Designing a nanobody against a Dictyostelia Alba-like protein

This site asks a binder to handle three kinds of chemistry at once. It must cover exposed leucine and phenylalanine side chains, accommodate the positive charges around them, and satisfy a serine-rich loop with hydrogen bonds. The target is a DNA/RNA-binding protein Alba-like domain-containing protein from Dictyostelia, and the binder is a 126-residue nanobody.

Target sequence: MKMSNTNNNSADVTVINNTKKIKISSDVSKSLFYFSDLTARFLESEEFVDISGLGKAVSKVITTIDHLSSKNVVNVVKVHTGINSNVELVVRVSKGSGHSEYLKSMEERKSRNPTTNE

Starting nanobody: QVQLQESGGGLVQAGGSLRLSCAASGNISGIYQYGWYRQAPGKERELVASIITSIDADYADSVKGRFTISRDNAKNTVYLQMNSLKPEDTAVYYCAAIDEDSYSGPGNFLDDAGYWGQGTQVTVSS

The predicted pose of the binder on its target:
């Protein structure tokens, strides 16, 4: 079943072939932690998450994966490159050994600051 | 604690250039992202540029092609090169930083930043 995530910006998250796909954008207003926390949250219930970027956003895919990998939050399962009107990078990740500790730090931030990022 | 100190502001003619500097000091090993935002009287704050690594920078549409953010890790300094300046660029410019410990979780740079400087005035005359 394919579906778009109606609770998020449709450019940020979609479902393709039952895999959540996070589209990284060149939006100056979003911090590094927006995409990394979103990925970690989806891996709570999903076996795999795809993280993708087009053109200039490719560098942010790499930076997001590097951040998550440095904390063992994810394992890189597959890397796909191609052309989709522009250069595209898609990285499939699964839960890594540090995922639980990362979620704990996210929950600790929520208890210090009750505003949360959905 | 992290301290950020901006410099390089001033008065410049339209079409001119300025380079702003942001010197970072203190416990800076935990900073993941820097940015520049500006605020003109009666307007909301606008994030104009942000940088994570030397190759991972983003810009607001209003400044793309004219402004360049960069960092010099040896000097712990972030720069904003501003070319082709317009009267609309007149504002106080602030450097800001996000570290892992101050990050509050919304994923918006201005809300997630835990440190910022006192600002430097840029005035562009027509």
């Amino acid at each position: 079943m394919k579906m778009s995530n109606t609770n998020n910006n449709s450019a940020d998250v979609t479902v393709i072939n039952n895999t959540k796909k996070i589209k990284i954008s060149s939006d100056v207003s979003k911090s590094l932690f927006y995409f990394s926390d979103l990925t970690a949250r989806f891996l709570e219930s999903e076996e795999f998450v795809d993280i993708s970027g087009l053109g200039k956003a490719v560098s942010k895919v790499i930076t997001t994966i590097d951040h998550l990998s440095s904390k063992n939050v994810v394992n890189v399962v597959k890397v796909h490159t191609g052309i989709n009107s522009n250069v595209e990078l898609v990285v499939r990740v699964s839960k890594g050994s540090g995922h639980s500790e990362y979620l704990k730090s996210m929950e600790e931030r929520k208890s210090r600051n009750p505003t949360t990022n959905e | 604690q992290v301290q950020l100190q901006e410099s390089g502001g001033g008065l410049v003619q339209a079409g001119g250039s300025l380079r702003l500097s942001c010197a970072a000091s203190g416990n800076i090993s935990g900073i993941y992202q820097y940015g520049w935002y500006r605020q003109a009287p009666g307007k909301e704050r606008e994030l104009v540029a942000s940088i994570i690594t030397s190759i991972d920078a983003d810009y607001a549409d209003s400044v793309k092609g004219r402004f360049t953010i960069s960092r010099d890790n040896a000097k712990n300094t972030v720069y904003l090169q501003m070319n082709s300046l317009k009267p609309e660029d007149t504002a106080v410019y602030y450097c800001a930083a996000i570290d892992e410990d101050s990050y509050s979780g919304p994923g918006n740079f201005l809300d997630d930043a835990g440190y910022w400087g006192q600002g430097t005035q840029v005035t562009v005359s027509s």

Numbering runs sequentially along each chain, with no antibody scheme. Nothing here is measured in a lab: the structures and the effect of every mutation are computed predictions.

In the starting model, binder Y32 and I52 rest on target L32, while binder Y32, I98 and Y103 surround target F33. Binder D56 and D58, in CDR2, form salt bridges with target K60, and binder E100, in CDR3, pairs with target K71. Further along CDR3, G107 and F109 make backbone hydrogen bonds to the target's S31 and S29. This design is the current lead, and each round mutates whichever design holds that place.

Round 1 combines D56T in CDR2 with N108P and F109Y in CDR3, and the predicted effect is strongly negative. No reliable bound structure emerges. Threonine gives up the salt bridge to target K60, and proline restricts the backbone just beside the hydrogen bond from binder 109 to target S29. Either could matter, but the three mutations cannot be separated.

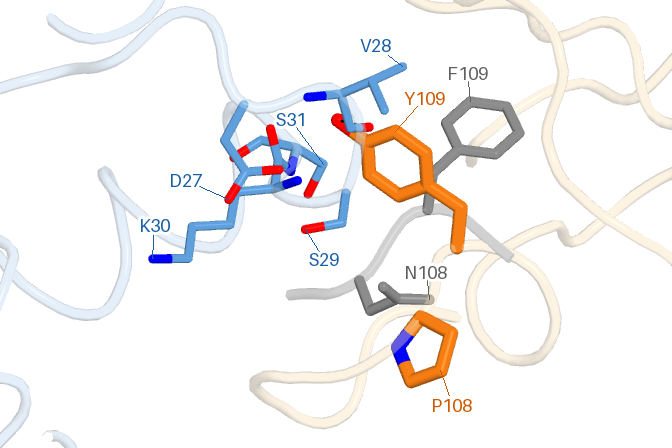
F109Y and N108P beside target V28, S29, K30 and S31, with old side chains in gray, new ones in orange and target residues in blue. Throughout, dashed lines are the polar contacts of just the one model drawn; the text counts only contacts that most of the models share.

Round 2 tests D56L alone, which is predicted to weaken binding greatly and leaves the binder's placement uncertain. The aspartate pairs with target K60 and hydrogen bonds to target T63. Leucine is similar in size but can do neither, suggesting that this pocket of the interface needs a polar partner.

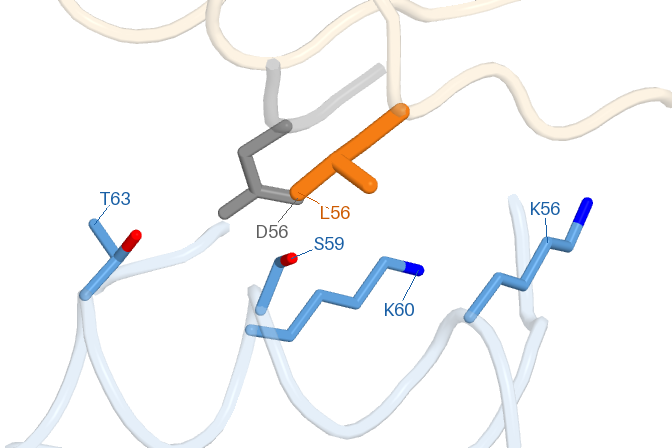
D56L near target S59, K60 and T63.

Round 3 makes Y32L and Q33Y in CDR1. The predicted effect is very negative, with no trustworthy complex to inspect. In the current lead, binder Y32 lies against target L32, F33 and H67, and binder Q33 hydrogen bonds to the backbone of target L32. A bulky ring may be unable to stand in for that glutamine, though neither mutation is isolated.

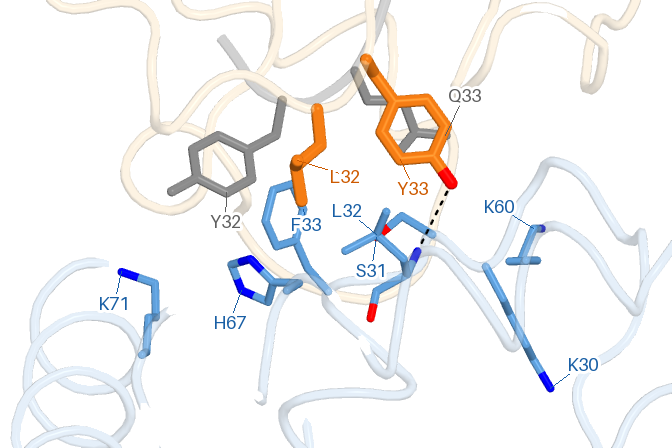
Y32L and Q33Y with target S31, L32, F33 and H67.

Round 4 pairs D56H with G105N in CDR3, and predicted binding is essentially unchanged, so the current lead stays. Histidine loses the salt bridge and the bond to target T63, but still lies against target S59 and K60 and now hydrogen bonds to S59. Binder N105 only grazes target K110. Elsewhere, binder I52 and I55 gain contact with target K60 and T63, respectively, and binder Y103 bonds to target R109. Position 56 can apparently do without a charge when other contacts compensate.

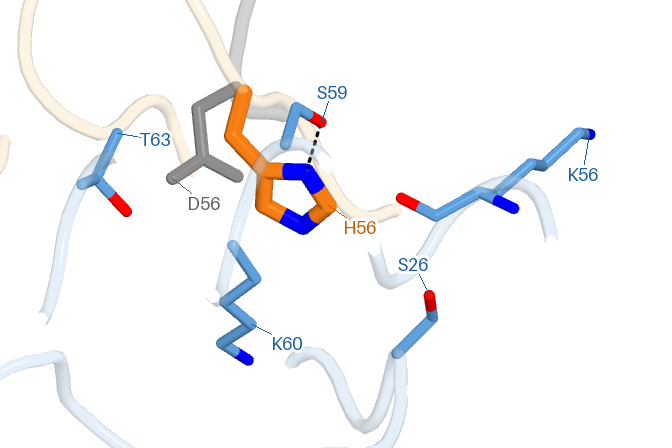
D56H beside target S59, K60 and T63.

Round 5 brings I52V in CDR2 together with Y103L and F109V in CDR3, a set predicted to weaken binding severely. The model cannot settle on a complex. All three side chains shrink, including the tyrosine that reaches across target F33, D37 and R109. Branched valine may also disturb the backbone pairing with target S29, but the cause remains unresolved.

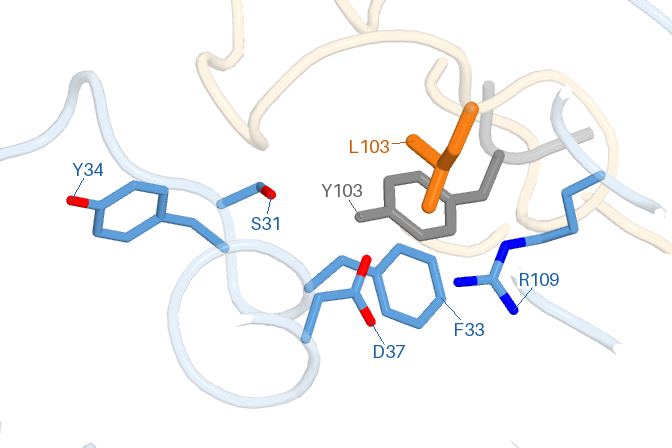
Y103L near target F33, D37 and R109.

For round 6, the mutation is D58E, and its predicted effect is sharply negative. No dependable binding geometry remains. Binder D58 fits against target S26 and V28 while pairing with target K60. Glutamate keeps the charge and adds one methylene, so the likely problem is reach: this position seems to need its carboxylate close to the backbone.

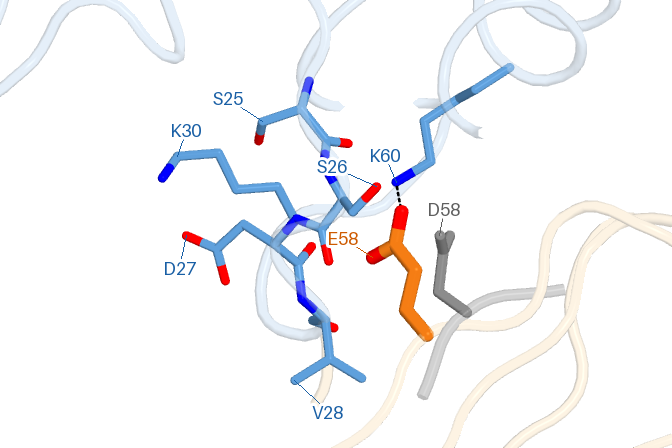
D58E among target S26, D27, V28 and K60.

Round 7 changes CDR2 with I55V, D56L and Y59N. Binding is predicted to be much weaker, again without a credible complex. Binder I55 and Y59 only skim target S59 and V28, respectively. Since D56L alone produces a similar loss, this round says little about its two companions.

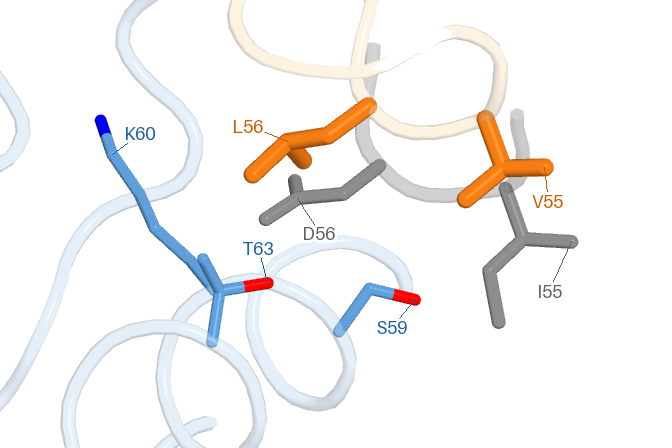
D56L and I55V facing target S59, K60 and T63.

In round 8, E100R and G107T alter CDR3, with a large negative predicted effect and no well-defined docking. Arginine replaces the acid that pairs with target K71, setting like charges together. Threonine adds a branched side chain where glycine brings the backbone close to target S31. Both are plausible causes.

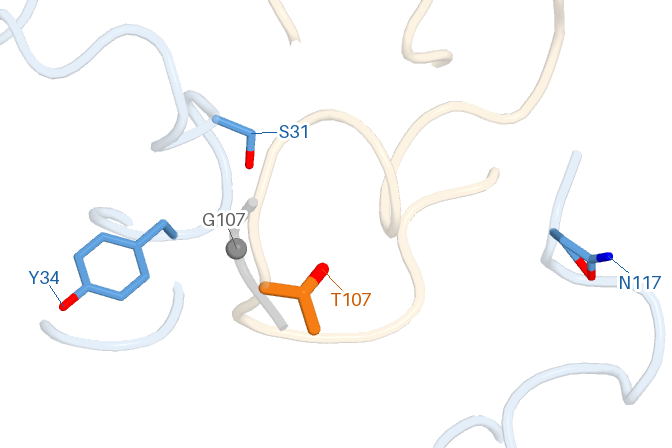
G107T beside target S31 and Y34.

Round 9 introduces G105F and P106D, which together are predicted to weaken binding. The new phenylalanine merely brushes target D37, and the aspartate is as marginal against target Y34 as the proline it replaces. Meanwhile, binder S104 loses its packing against target N113. Replacing both glycine and proline may reshape this turn without gaining useful contact.

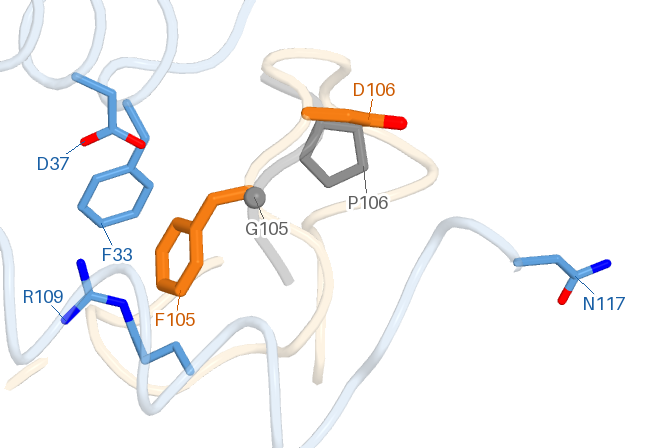
G105F and P106D near target F33, D37 and R109.

Round 10 combines I52V with N108Y. The predicted effect is positive, and this design becomes the current lead. Where asparagine hardly reaches target S29, tyrosine lies against target S29, K30 and Y34. An aromatic ring suits such a surface, made partly of a lysine's hydrocarbon stem and another ring. Binder V52 makes less contact than isoleucine with target L32 and T63, while binder D56 now packs against T63. The contacts point toward Y108 as the source of the gain, although it is not tested alone.

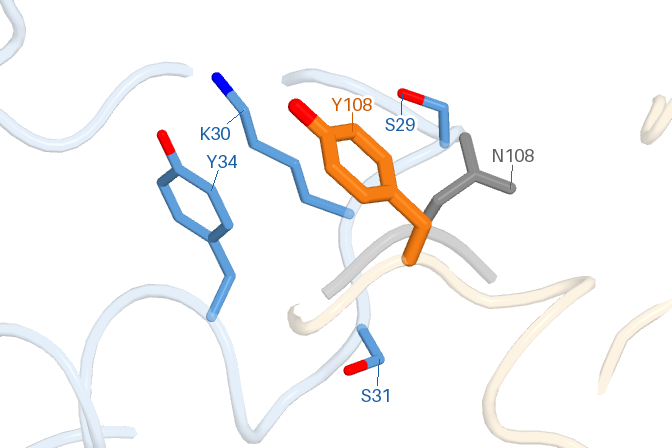
N108Y with target S29, K30, S31 and Y34.

Round 11 makes the single CDR3 mutation S104L, which is predicted to weaken binding drastically. The binder no longer finds a convincing position. In the current lead, S104 sits against target N113 and hydrogen bonds to it. Leucine removes the hydroxyl and adds bulk, probably a poor match for this polar edge.

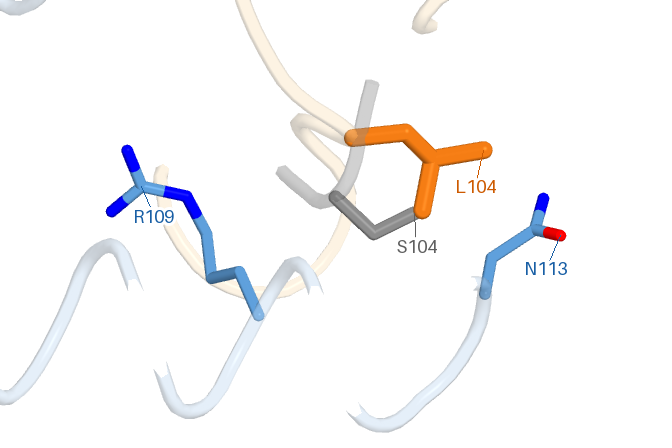
S104L near target R109 and N113.

Round 12 applies S104D and Y108D, and the predicted effect is negative. Binder D104 keeps a hydrogen bond to target N113 but packs less against it. Binder D108 retains only a glancing contact with target S29 and forms no salt bridge with target K30. The backbone bond from binder D101 to target R112 also disappears. The result is consistent with a preference for a ring at 108, though both mutations may contribute.

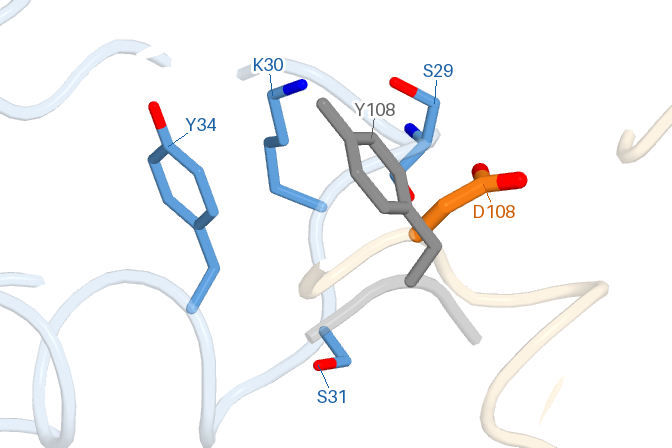
Y108D beside target S29, K30 and Y34.

Round 13 tests Y32V, which is predicted to strengthen binding and is carried forward in the current lead. Valine gives up target H67 but stays against target L32 and F33, and binder E100 now packs against F33 too. A compact hydrophobic residue may let its neighbors close around that ring. In hindsight, losing the tyrosine is unlikely to explain round 3 by itself, although leucine and valine need not behave alike.

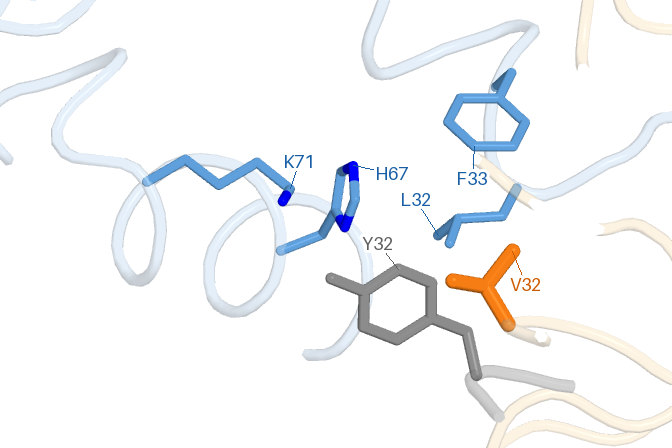
Y32V with target L32, F33, H67 and K71.

Round 14 combines V32P in CDR1 with S50Q and Y59R in CDR2. The predicted effect is strongly negative, yet the contacts change little. Proline still touches target L32 and F33, glutamine makes more contact than serine with target V28, and arginine stays at the fringe of V28. Binder D58 loses its packing against target D27, but the contacts do not explain a drop this large.

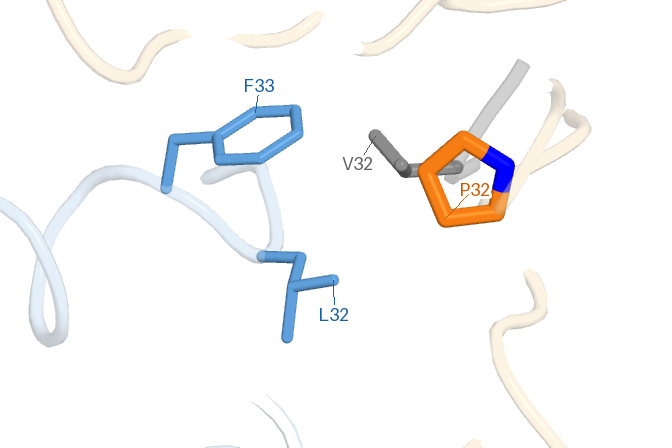
V32P against target L32 and F33.

Round 15 makes Y103M, P106Y and L110E in CDR3. Together they are predicted to strengthen binding, and all three enter the current lead. Methionine keeps the packing against target F33 and R109, while the contact with target D37 and the hydrogen bonds to D37 and R109 are lost. Those bonds therefore appear dispensable here. Binder Y106 lightly touches target N113, and position 110 has no consistent contact before or after. Glutamate might suit the positively charged surroundings, but the contacts leave the gain unexplained.

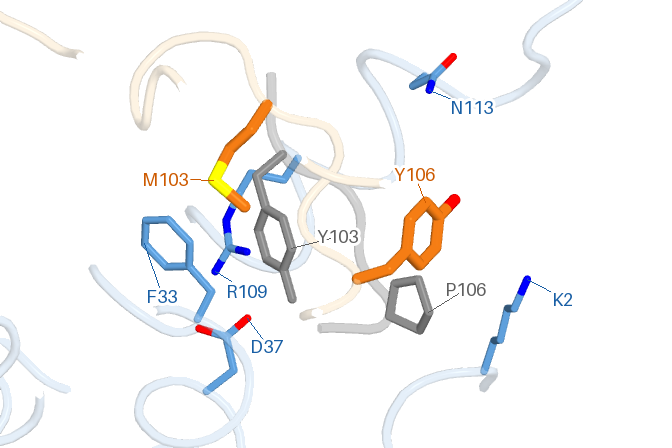
Y103M and P106Y near target F33, D37, R109 and N113.

Round 16 pairs D101G with D112E in CDR3, with a negative predicted effect. Binder 101 has no persistent target contact as either residue. Binder E112 keeps the hydrogen bond to target S31 but loses the aspartate's packing against it. A looser fit there, or a more flexible loop with one less negative charge, could account for the decline.

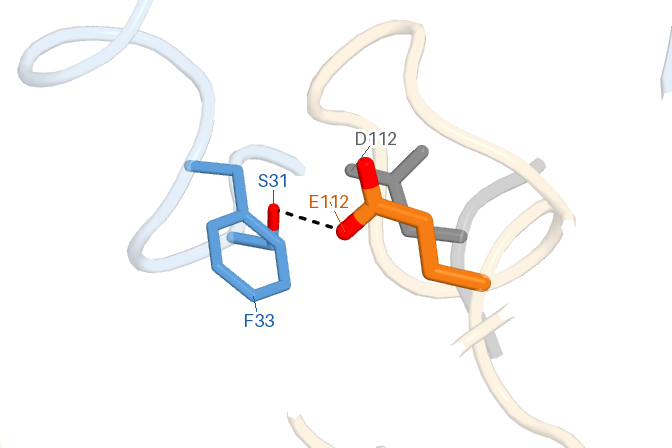
D112E beside target S31 and F33.

The best design overall is the one from round 15, carrying Y32V, I52V, Y103M, P106Y, N108Y and L110E. Its interface is modelled with confidence, and it is predicted to bind much better than the starting nanobody.

Final nanobody: QVQLQESGGGLVQAGGSLRLSCAASGNISGIVQYGWYRQAPGKERELVASIVTSIDADYADSVKGRFTISRDNAKNTVYLQMNSLKPEDTAVYYCAAIDEDSMSGYGYFEDDAGYWGQGTQVTVSS

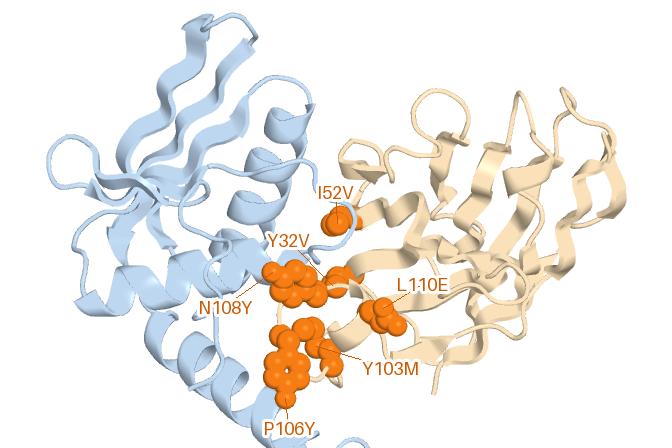
The whole final complex, with the target in pale blue, the binder in pale orange and side chains that differ from the start as orange spheres.

The predictions favor a compact hydrophobic cover for target L32 and F33, supplied by binder V32, V52, I98 and M103, with binder Q33 bonding to the target backbone alongside. Around that core they favor acids facing lysines: binder D56 and D58 at target K60, and binder E100 at target K71. The clearest single-mutation lessons are valine over tyrosine at 32, aspartate over glutamate at 58, and avoiding leucine at 56 and 104, where polar side chains fare better.

Along the target loop, the favored design keeps the backbone hydrogen bonds of binder G107 and F109, aspartate at 112 against target S31, and an aromatic ring at 108 across target S29, K30 and Y34. Proline at 32 or 108, aspartate at 108, tyrosine at 33, arginine at 100 and threonine at 107 all appear only in combinations predicted to weaken binding, so they call for caution even though their individual effects are unknown.